The target is a DUF2780 domain-containing protein from Vibrio.

Target sequence: MSPQQATTGAGALLSFAQTQLSSRQKSELNSLIPGLSTLTGSGLLSSVENMESVKNAFASVGLDPALISQFAPVILNYLGTQGASSGLMSSLSSLWQ

Starting nanobody (the binder), numbered sequentially along the chain: QVQLVESGGGLVQAGGSLRLSCAASGYTDSIVLIGWFRQAPGKEREGVAAMLILTDRPLYADSVKGRFTISRDKGKNTVYLQMDSLKPEDTATYYCAALDSSYGLIGEFHWGQGTQVTVSS

Predicted starting complex, target first:
Amino acid sequence: MSPQQATTGAGALLSFAQTQLSSRQKSELNSLIPGLSTLTGSGLLSSVENMESVKNAFASVGLDPALISQFAPVILNYLGTQGASSGLMSSLSSLWQ
Amino acid sequence: QVQLVESGGGLVQAGGSLRLSCAASGYTDSIVLIGWFRQAPGKEREGVAAMLILTDRPLYADSVKGRFTISRDKGKNTVYLQMDSLKPEDTATYYCAALDSSYGLIGEFHWGQGTQVTVSS
């Protein structure tokens, strides 16, 4: 997996999360992941409102959509190391199941 | 560390064209995206166009599709933004930006100094 694929894949899942989270949880998420608000707020990525749109974003950079299941644990582990609240972790876990 | 230098900004009448250039130096394998953002006074910085480096895949904001074209000269490490059919709403400071994936989950953006584009009506 190339760095471009990894960044875009994580960005797609996180963009989806931002459409579903409360304002407070979005703010927490943006504060824990440097570069996130700039990337997802740029308007350069397609709006990601559902898991089908996440799959389309993966395909656009040559990622097999089946790899989505590998990104969620990595993102959750990263957030855990950054001190994410249990509420945020639970919400994201539910969204990406 | 990547350094980005923009050129090509200026004053142009509506309907006109400009071509922006971004010379990149210190380019590393960790740079995954390079392109253009813009910021008008009183507005948030927004993406305009970018190139995914590995695949040379262009990305465009909806507001510029069909009017702006991003391209890259691999031999010169230079990224261009051809801006056609310019509108007063395109008036902004245009920044070259590169996303360095070396840090964190997403990475860190590196920015140029900006070049002013002013479109008169």

All structures and outcomes below reflect a computational prediction of the interface, and none comes from an experiment.

## Step 1: Arg57→Thr

Binder Arg57, in CDR2, lies against target Ser60 and hydrogen-bonds to its backbone. When it is changed to threonine, the predicted outcome is an improvement in binding, and the variant becomes the template, the best design so far and the basis for the next substitution. Thr57 makes no lasting target contact. The contacts do not explain the gain, though pinning down a long, charged side chain may cost more than its hydrogen bond returns.

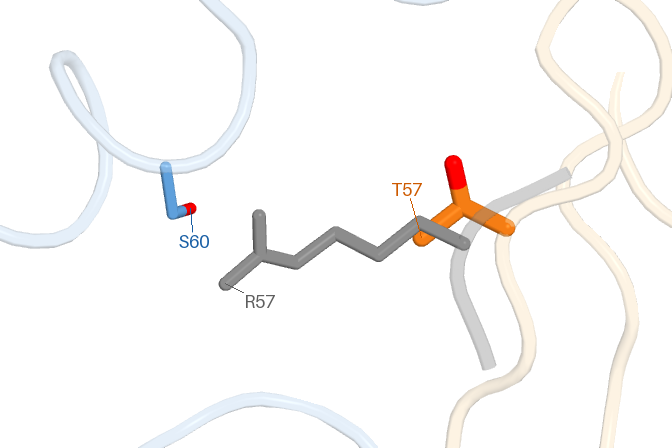
Arg57→Thr near target Ser60, with the old side chain in gray, the new one in orange and target residues in blue. Only one of the repeated predictions is pictured each time, with dashes for its possible hydrogen bonds; only those that persist from model to model count as bonds in the text.

## Step 2: Leu52→Glu

Binder Leu52, also in CDR2, rests against target Gln4. The glutamate variant shows better predicted binding and becomes the template. Glu52 has no steady partner on the target, and hydrogen bonds to Gln4 from binder Thr55 and the Ile53 backbone disappear. A polar side chain may suit this polar neighborhood better than leucine, but no new contact accounts for the result.

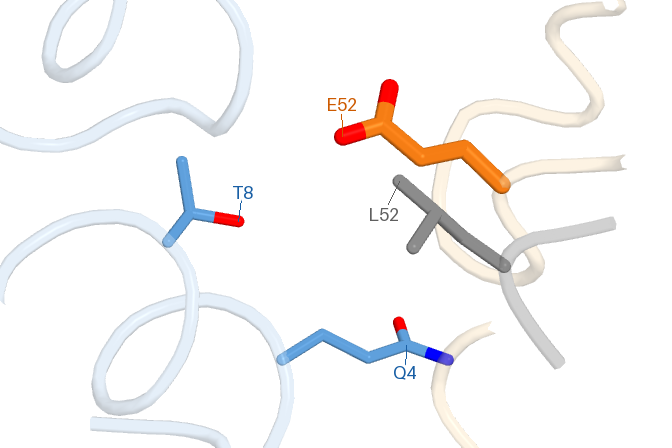
Leu52→Glu with target Gln4 and Thr8.

## Step 3: Val32→Tyr

In CDR1, binder Val32 contacts Pro3, Gln4 and Thr7 of the target's N-terminal helix. Compared with the template, the tyrosine variant is predicted to be weaker. Tyr32 keeps Gln4 and Thr7 but loses Pro3, and binder Ile106 loses target Ala10. Binder Asp29 gains a backbone hydrogen bond to Gln4, while binder Leu54 and Ser101 reach target Gln5 and Pro3, respectively. The ring may be too bulky to let the helix sit well.

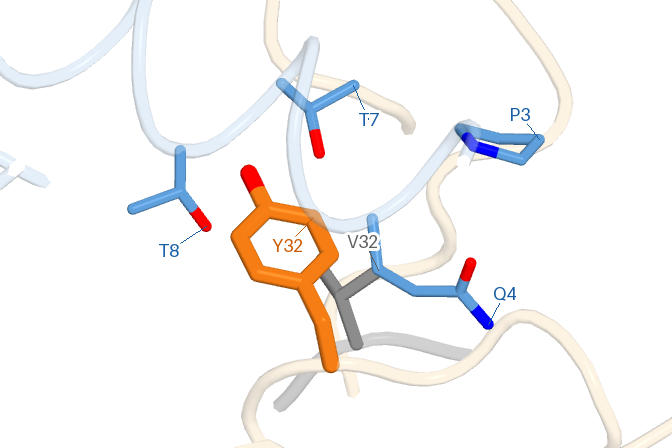
Val32→Tyr with target Pro3, Gln4, Thr7 and Thr8.

## Step 4: Phe109→Tyr

Binder Phe109, in CDR3, sits against target Thr38 and Leu39. Versus the template, the tyrosine variant binds worse in the model. Tyr109 retains both partners and adds target Gly35, but binder Leu99 loses contact with Leu39. The added hydroxyl is probably ill suited to this largely nonpolar patch.

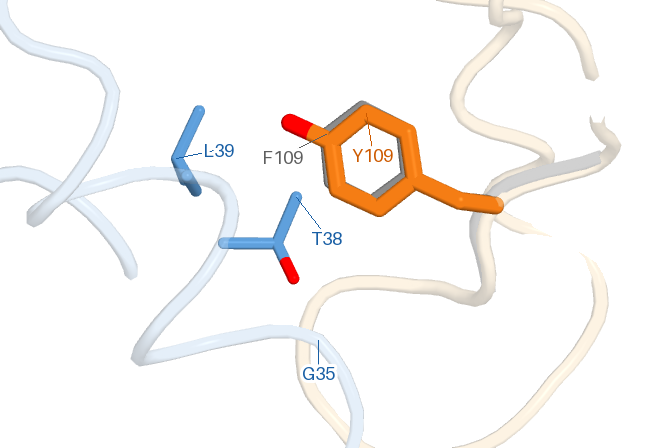
Phe109→Tyr with target Gly35, Thr38 and Leu39.

## Step 5: Ser101→Thr

Binder Ser101, in CDR3, only grazes target Pro3 and Thr7. For the threonine variant, we would expect binding to be weaker than the template's. Thr101 stays just as marginal, and binder Ile106 loses target Ala10. The extra methyl group adds no useful packing and may crowd the loop.

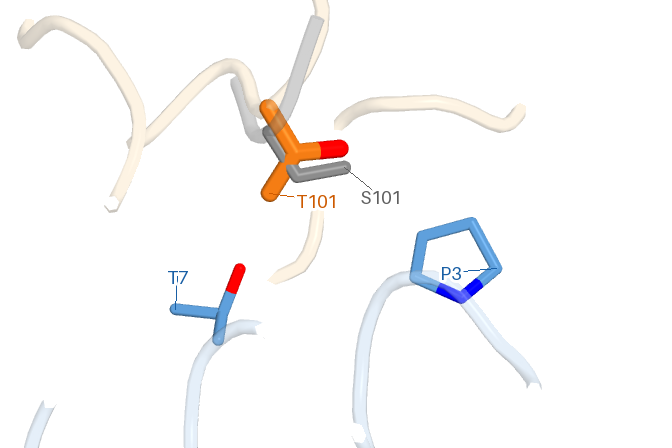
Ser101→Thr with target Pro3 and Thr7.

## Step 6: Val32→Gln

Glutamine replaces binder Val32, which touches target Pro3, Gln4 and Thr7. The substitution reduces predicted affinity for the target. Like tyrosine, Gln32 holds Gln4 and Thr7 without Pro3, and binder Ile106 leaves target Ala10. Flexibility and polarity apparently do not make up for a longer side chain here.

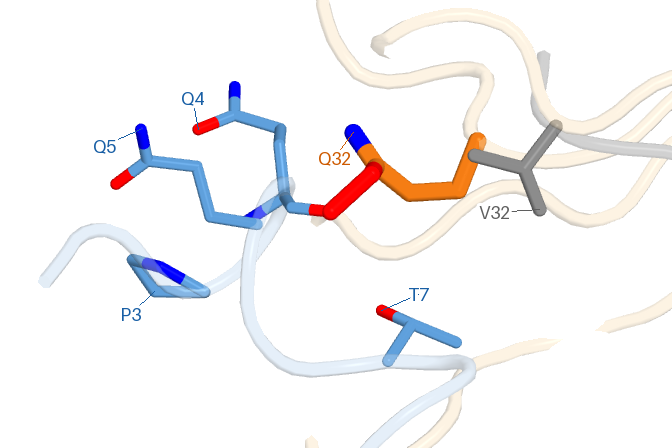
Val32→Gln with target Pro3, Gln4, Gln5 and Thr7.

## Step 7: Gly104→Phe

Binder Gly104, in CDR3, makes slight contact with target Tyr78. With phenylalanine in its place, the predicted outcome is a large decline in binding. Phe104 merely brushes target Val74, while the neighboring binder residues Leu105 and Ile106 lose target Ile33 and Ala10, respectively. Glycine may allow a backbone shape or close approach that seats these hydrophobic neighbors.

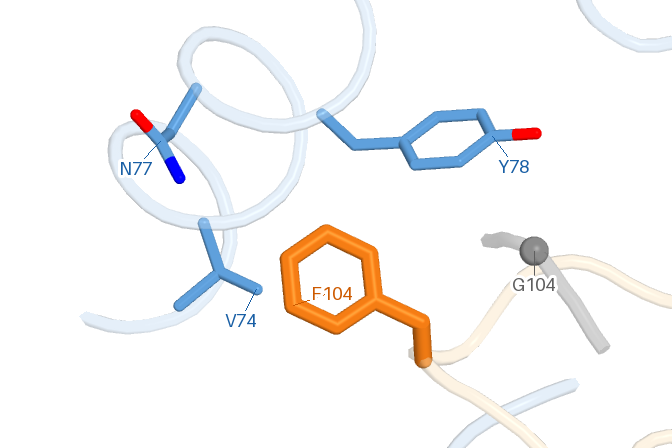
Gly104→Phe with target Val74, Asn77 and Tyr78, the old binder overlaid on the new pose.

## Step 8: Val32→His

Histidine takes over from binder Val32, next to target Pro3, Gln4 and Thr7. The variant shows much poorer predicted binding. His32 touches Gln4 and Thr7 but not Pro3, and target Ala10 passes from binder Ile106 to Leu105. Excess bulk is again plausible, although the contacts do not explain why histidine fares worse than the larger tyrosine.

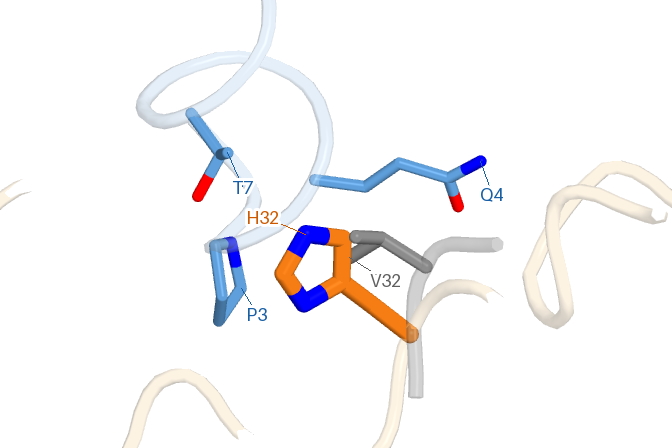
Val32→His with target Pro3, Gln4 and Thr7.

## Step 9: Leu59→Phe

Binder Leu59, in CDR2, lightly touches Leu44 and Leu45 in a target loop. Compared with the template, the phenylalanine variant is predicted to be far weaker. The complex cannot be modelled with confidence, so no contacts can be assigned to Phe59. A rigid ring may fit poorly beside this loop, but that is conjecture.

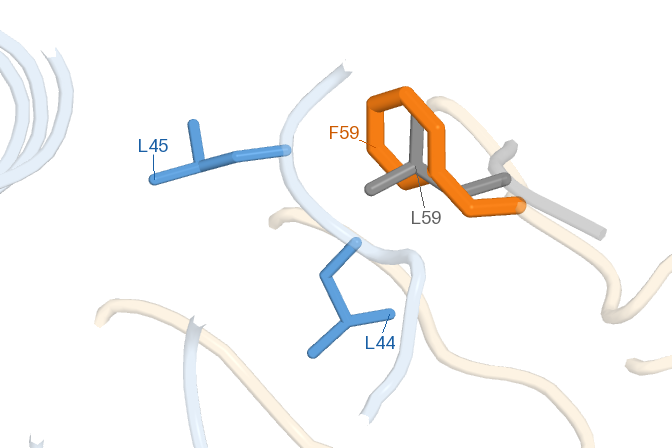
Leu59→Phe with target Leu44 and Leu45.

## Step 10: Leu59→Met

Methionine replaces the same binder leucine, at the fringe of target Leu44 and Leu45. Versus the template, this variant is predicted to bind worse. Met59 skims the same residues, so the contacts offer no explanation. Together with the phenylalanine result, this suggests that leucine's shape matters as well as its hydrophobicity.

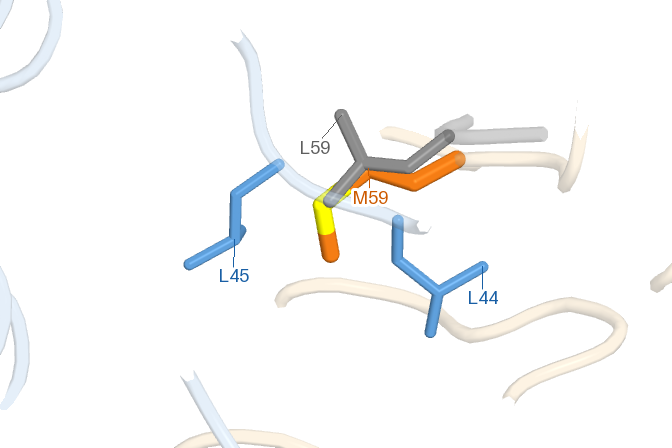
Leu59→Met with target Leu44 and Leu45.

## Step 11: Gly104→Met

Binder Gly104, which just reaches target Tyr78, becomes methionine. We would expect binding to be much weaker than the template's. Met104 has only a glancing contact with target Ala6, and binder Val32, Leu105 and Ile106 lose target Pro3, Ile33 and Leu36, respectively. Since both a flexible chain and a ring disturb the neighboring contacts, this position probably needs glycine's small size or backbone freedom.

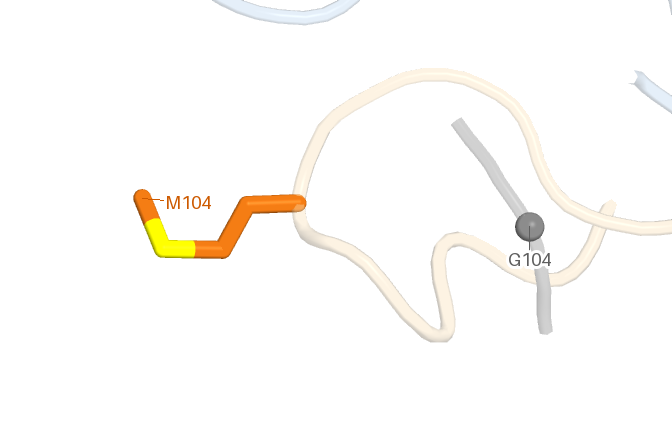
Gly104→Met with the old binder overlaid on the new pose and no target residue near enough to draw.

## Step 12: Ala50→Leu

Binder Ala50, in CDR2, is in faint contact with target Leu44. The leucine substitution sharply reduces predicted affinity. Leu50 does settle against Leu44, but binder Leu99 loses target Leu39. The larger side chain may win its local contact at the expense of the surrounding fit.

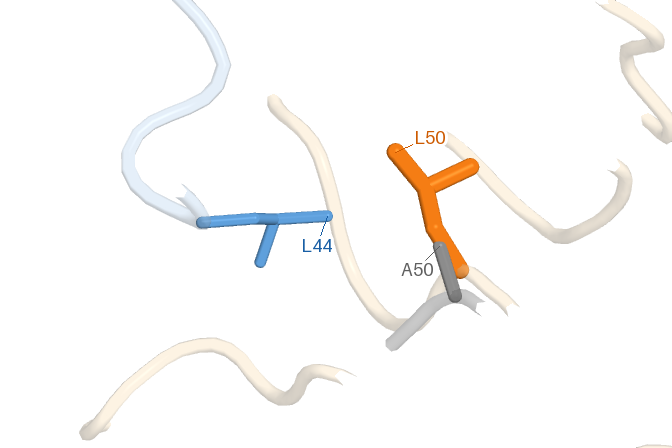
Ala50→Leu with target Leu44.

## Step 13: Leu105→Ile

Binder Leu105, in CDR3, nestles against target Ile33, Ile75 and Tyr78. On changing it to isoleucine, the predicted outcome is essentially no change, and the template keeps leucine. Ile105 retains Ile75 and Tyr78 but not Ile33. This hydrophobic site seems to accept either branching pattern.

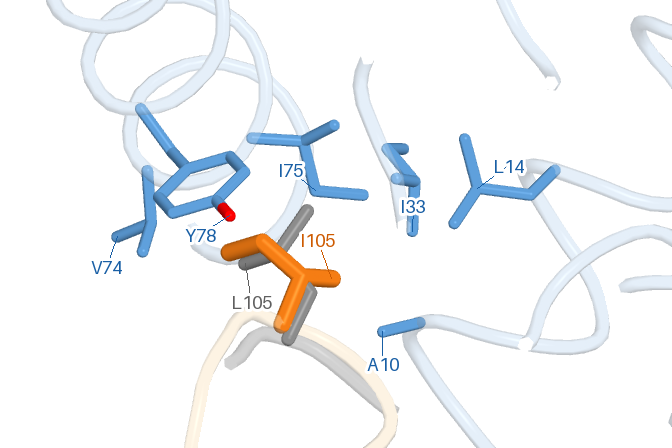
Leu105→Ile with target Ala10, Leu14, Ile33, Val74, Ile75 and Tyr78.

## Step 14: Leu33→Ile

Binder Leu33, in CDR1, grazes target Leu39. The isoleucine variant shows poorer predicted binding. Ile33 is similarly peripheral, but binder Leu99 no longer contacts Leu39. Branching closer to the backbone may unsettle the binder side chains around that target residue.

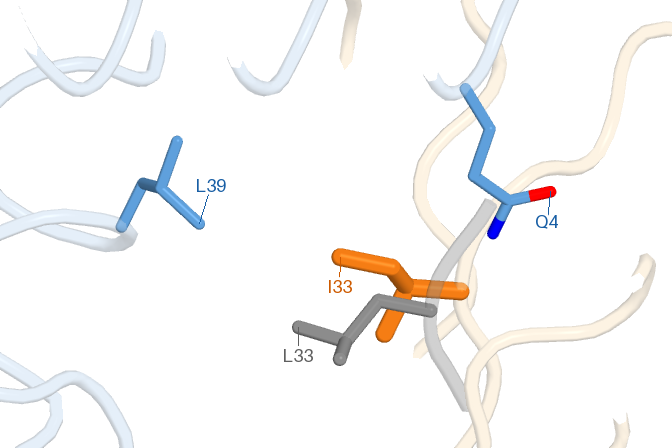
Leu33→Ile with target Gln4 and Leu39.

## Step 15: Thr55→Val

Binder Thr55, in CDR2, has a marginal contact with target Ser60. The valine variant and the template are predicted to be about equivalent, so threonine stays. Val55 brushes Ser60 in the same way. The two side chains have similar shapes, and the hydroxyl appears to contribute little in this template.

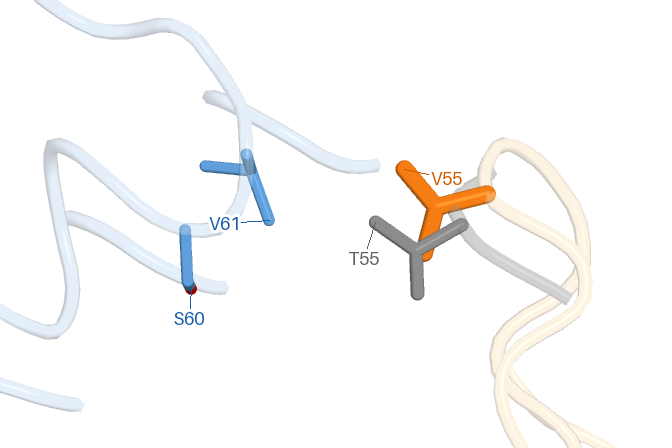
Thr55→Val with target Ser60 and Val61.

## Step 16: Val32→Ser

Serine replaces binder Val32, which lies against target Pro3, Gln4 and Thr7. Versus the template, the variant is predicted to bind better, and it becomes the new template. Ser32 touches only Gln4. Binder Asp29 gains a backbone hydrogen bond to Gln4, and binder Ser30 and Leu54 pick up target Pro3 and Gln5, respectively.

As with the larger replacements, position 32 loses Pro3 and binder Ile106 loses target Ala10, so those losses cannot by themselves explain the earlier declines. The Asp29 and Leu54 gains also occur with tyrosine. The likelier distinction is size, with serine leaving room for CDR1 to settle against the helix.

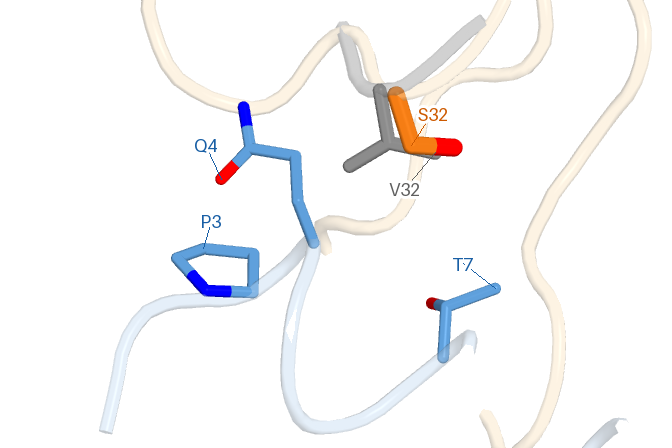
Val32→Ser with target Pro3, Gln4 and Thr7.

## Step 17: Ser101→Arg

In the current template, binder Ser101 contacts target Pro3 and hydrogen-bonds to Thr7. For the arginine variant, we would expect far weaker binding than the template's. Arg101 lies along target Gln4 and Thr7, hydrogen-bonding to Thr7 and the Gln4 backbone. Binder Ser32 also bonds to Thr7, and binder Glu52 and Leu54 reach target Thr8 and Ala6, respectively.

However, the backbone hydrogen bonds from binder Asp29 and Ile31 to Gln4 are lost, as is the contact of binder Ser30 with Pro3. Arginine appears to displace the helix from CDR1, and the threonine result also points to limited room here.

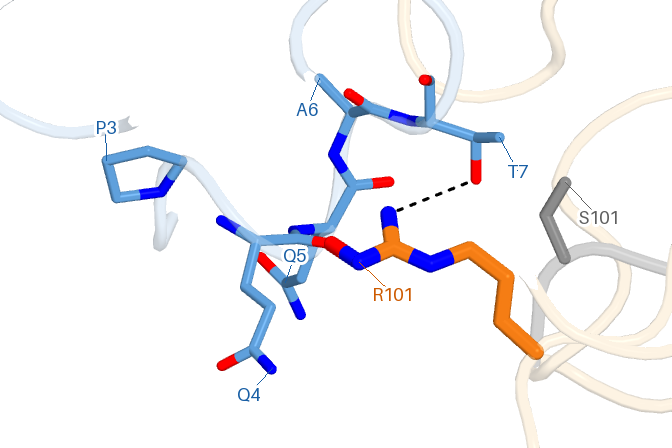
Ser101→Arg with target Pro3, Gln4, Gln5, Ala6 and Thr7.

## Step 18: Phe109→Asn

Binder Phe109 now covers target Gly35, Thr38 and Leu39. The asparagine substitution greatly reduces predicted affinity. No reliable binding arrangement emerges, leaving the contacts of Asn109 unknown. A small polar amide probably cannot stand in for the ring, which agrees with the preference for a nonpolar side chain suggested by tyrosine.

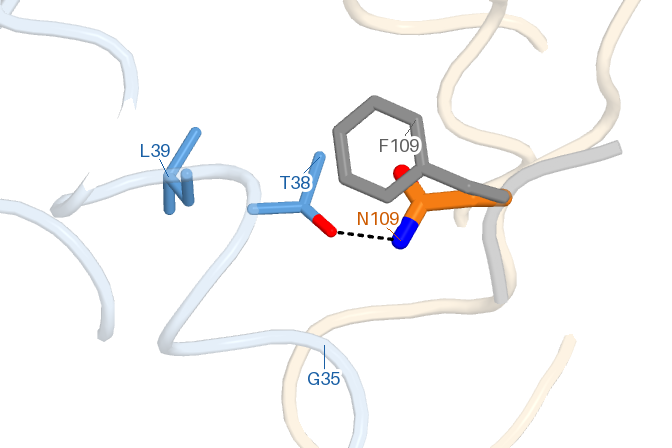
Phe109→Asn with target Gly35, Thr38 and Leu39.

## Final design and target preferences

The best design overall comes from step 16 and carries Arg57→Thr, Leu52→Glu and Val32→Ser. It is predicted to bind far better than the starting nanobody, and its interface is modelled with confidence.

Final sequence: QVQLVESGGGLVQAGGSLRLSCAASGYTDSISLIGWFRQAPGKEREGVAAMEILTDTPLYADSVKGRFTISRDKGKNTVYLQMDSLKPEDTATYYCAALDSSYGLIGEFHWGQGTQVTVSS

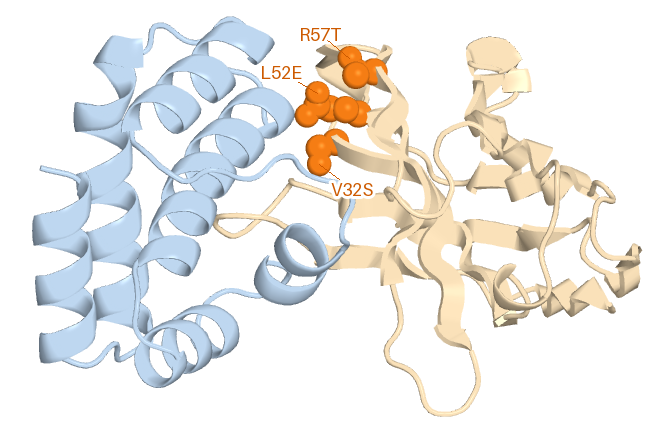
The whole final complex, with the target in pale blue, the binder in pale orange and side chains that differ from the start as orange spheres.

The predictions favor a hydrophobic CDR3 anchor. Binder position 105 takes leucine or isoleucine against target Ile75 and Tyr78, and position 109 prefers phenylalanine over Gly35, Thr38 and Leu39. Binder Ile106 contacts target Leu14, Ile33, Gly35, Leu36 and Leu39, and bonds to Thr7 through its backbone. In the framework, Phe37 and Trp111 meet target Thr38, and Gly47 forms a backbone-to-backbone hydrogen bond with target Ser42. Ile106 and these framework residues are never varied, so their importance is inferred from the structure alone.

At the target's N-terminal helix, the predictions favor small side chains. Serine does best of the residues tried at binder positions 32 and 101, in an arrangement where the Asp29 and Ile31 backbones bond to target Gln4, Ser30 meets Pro3 and Leu54 lies against Gln4, Gln5 and Val61. In CDR2, Glu52 and Thr57 are preferred even without steady target contacts, and position 55 accepts threonine or valine.

The predictions disfavor added bulk at binder positions 32, 50, 101 and 104, polar groups at 109, and the hydrophobic swaps tried for Leu33 and Leu59. A residue that scarcely touches this target is not necessarily free to change, and a new contact is no guarantee of better predicted binding.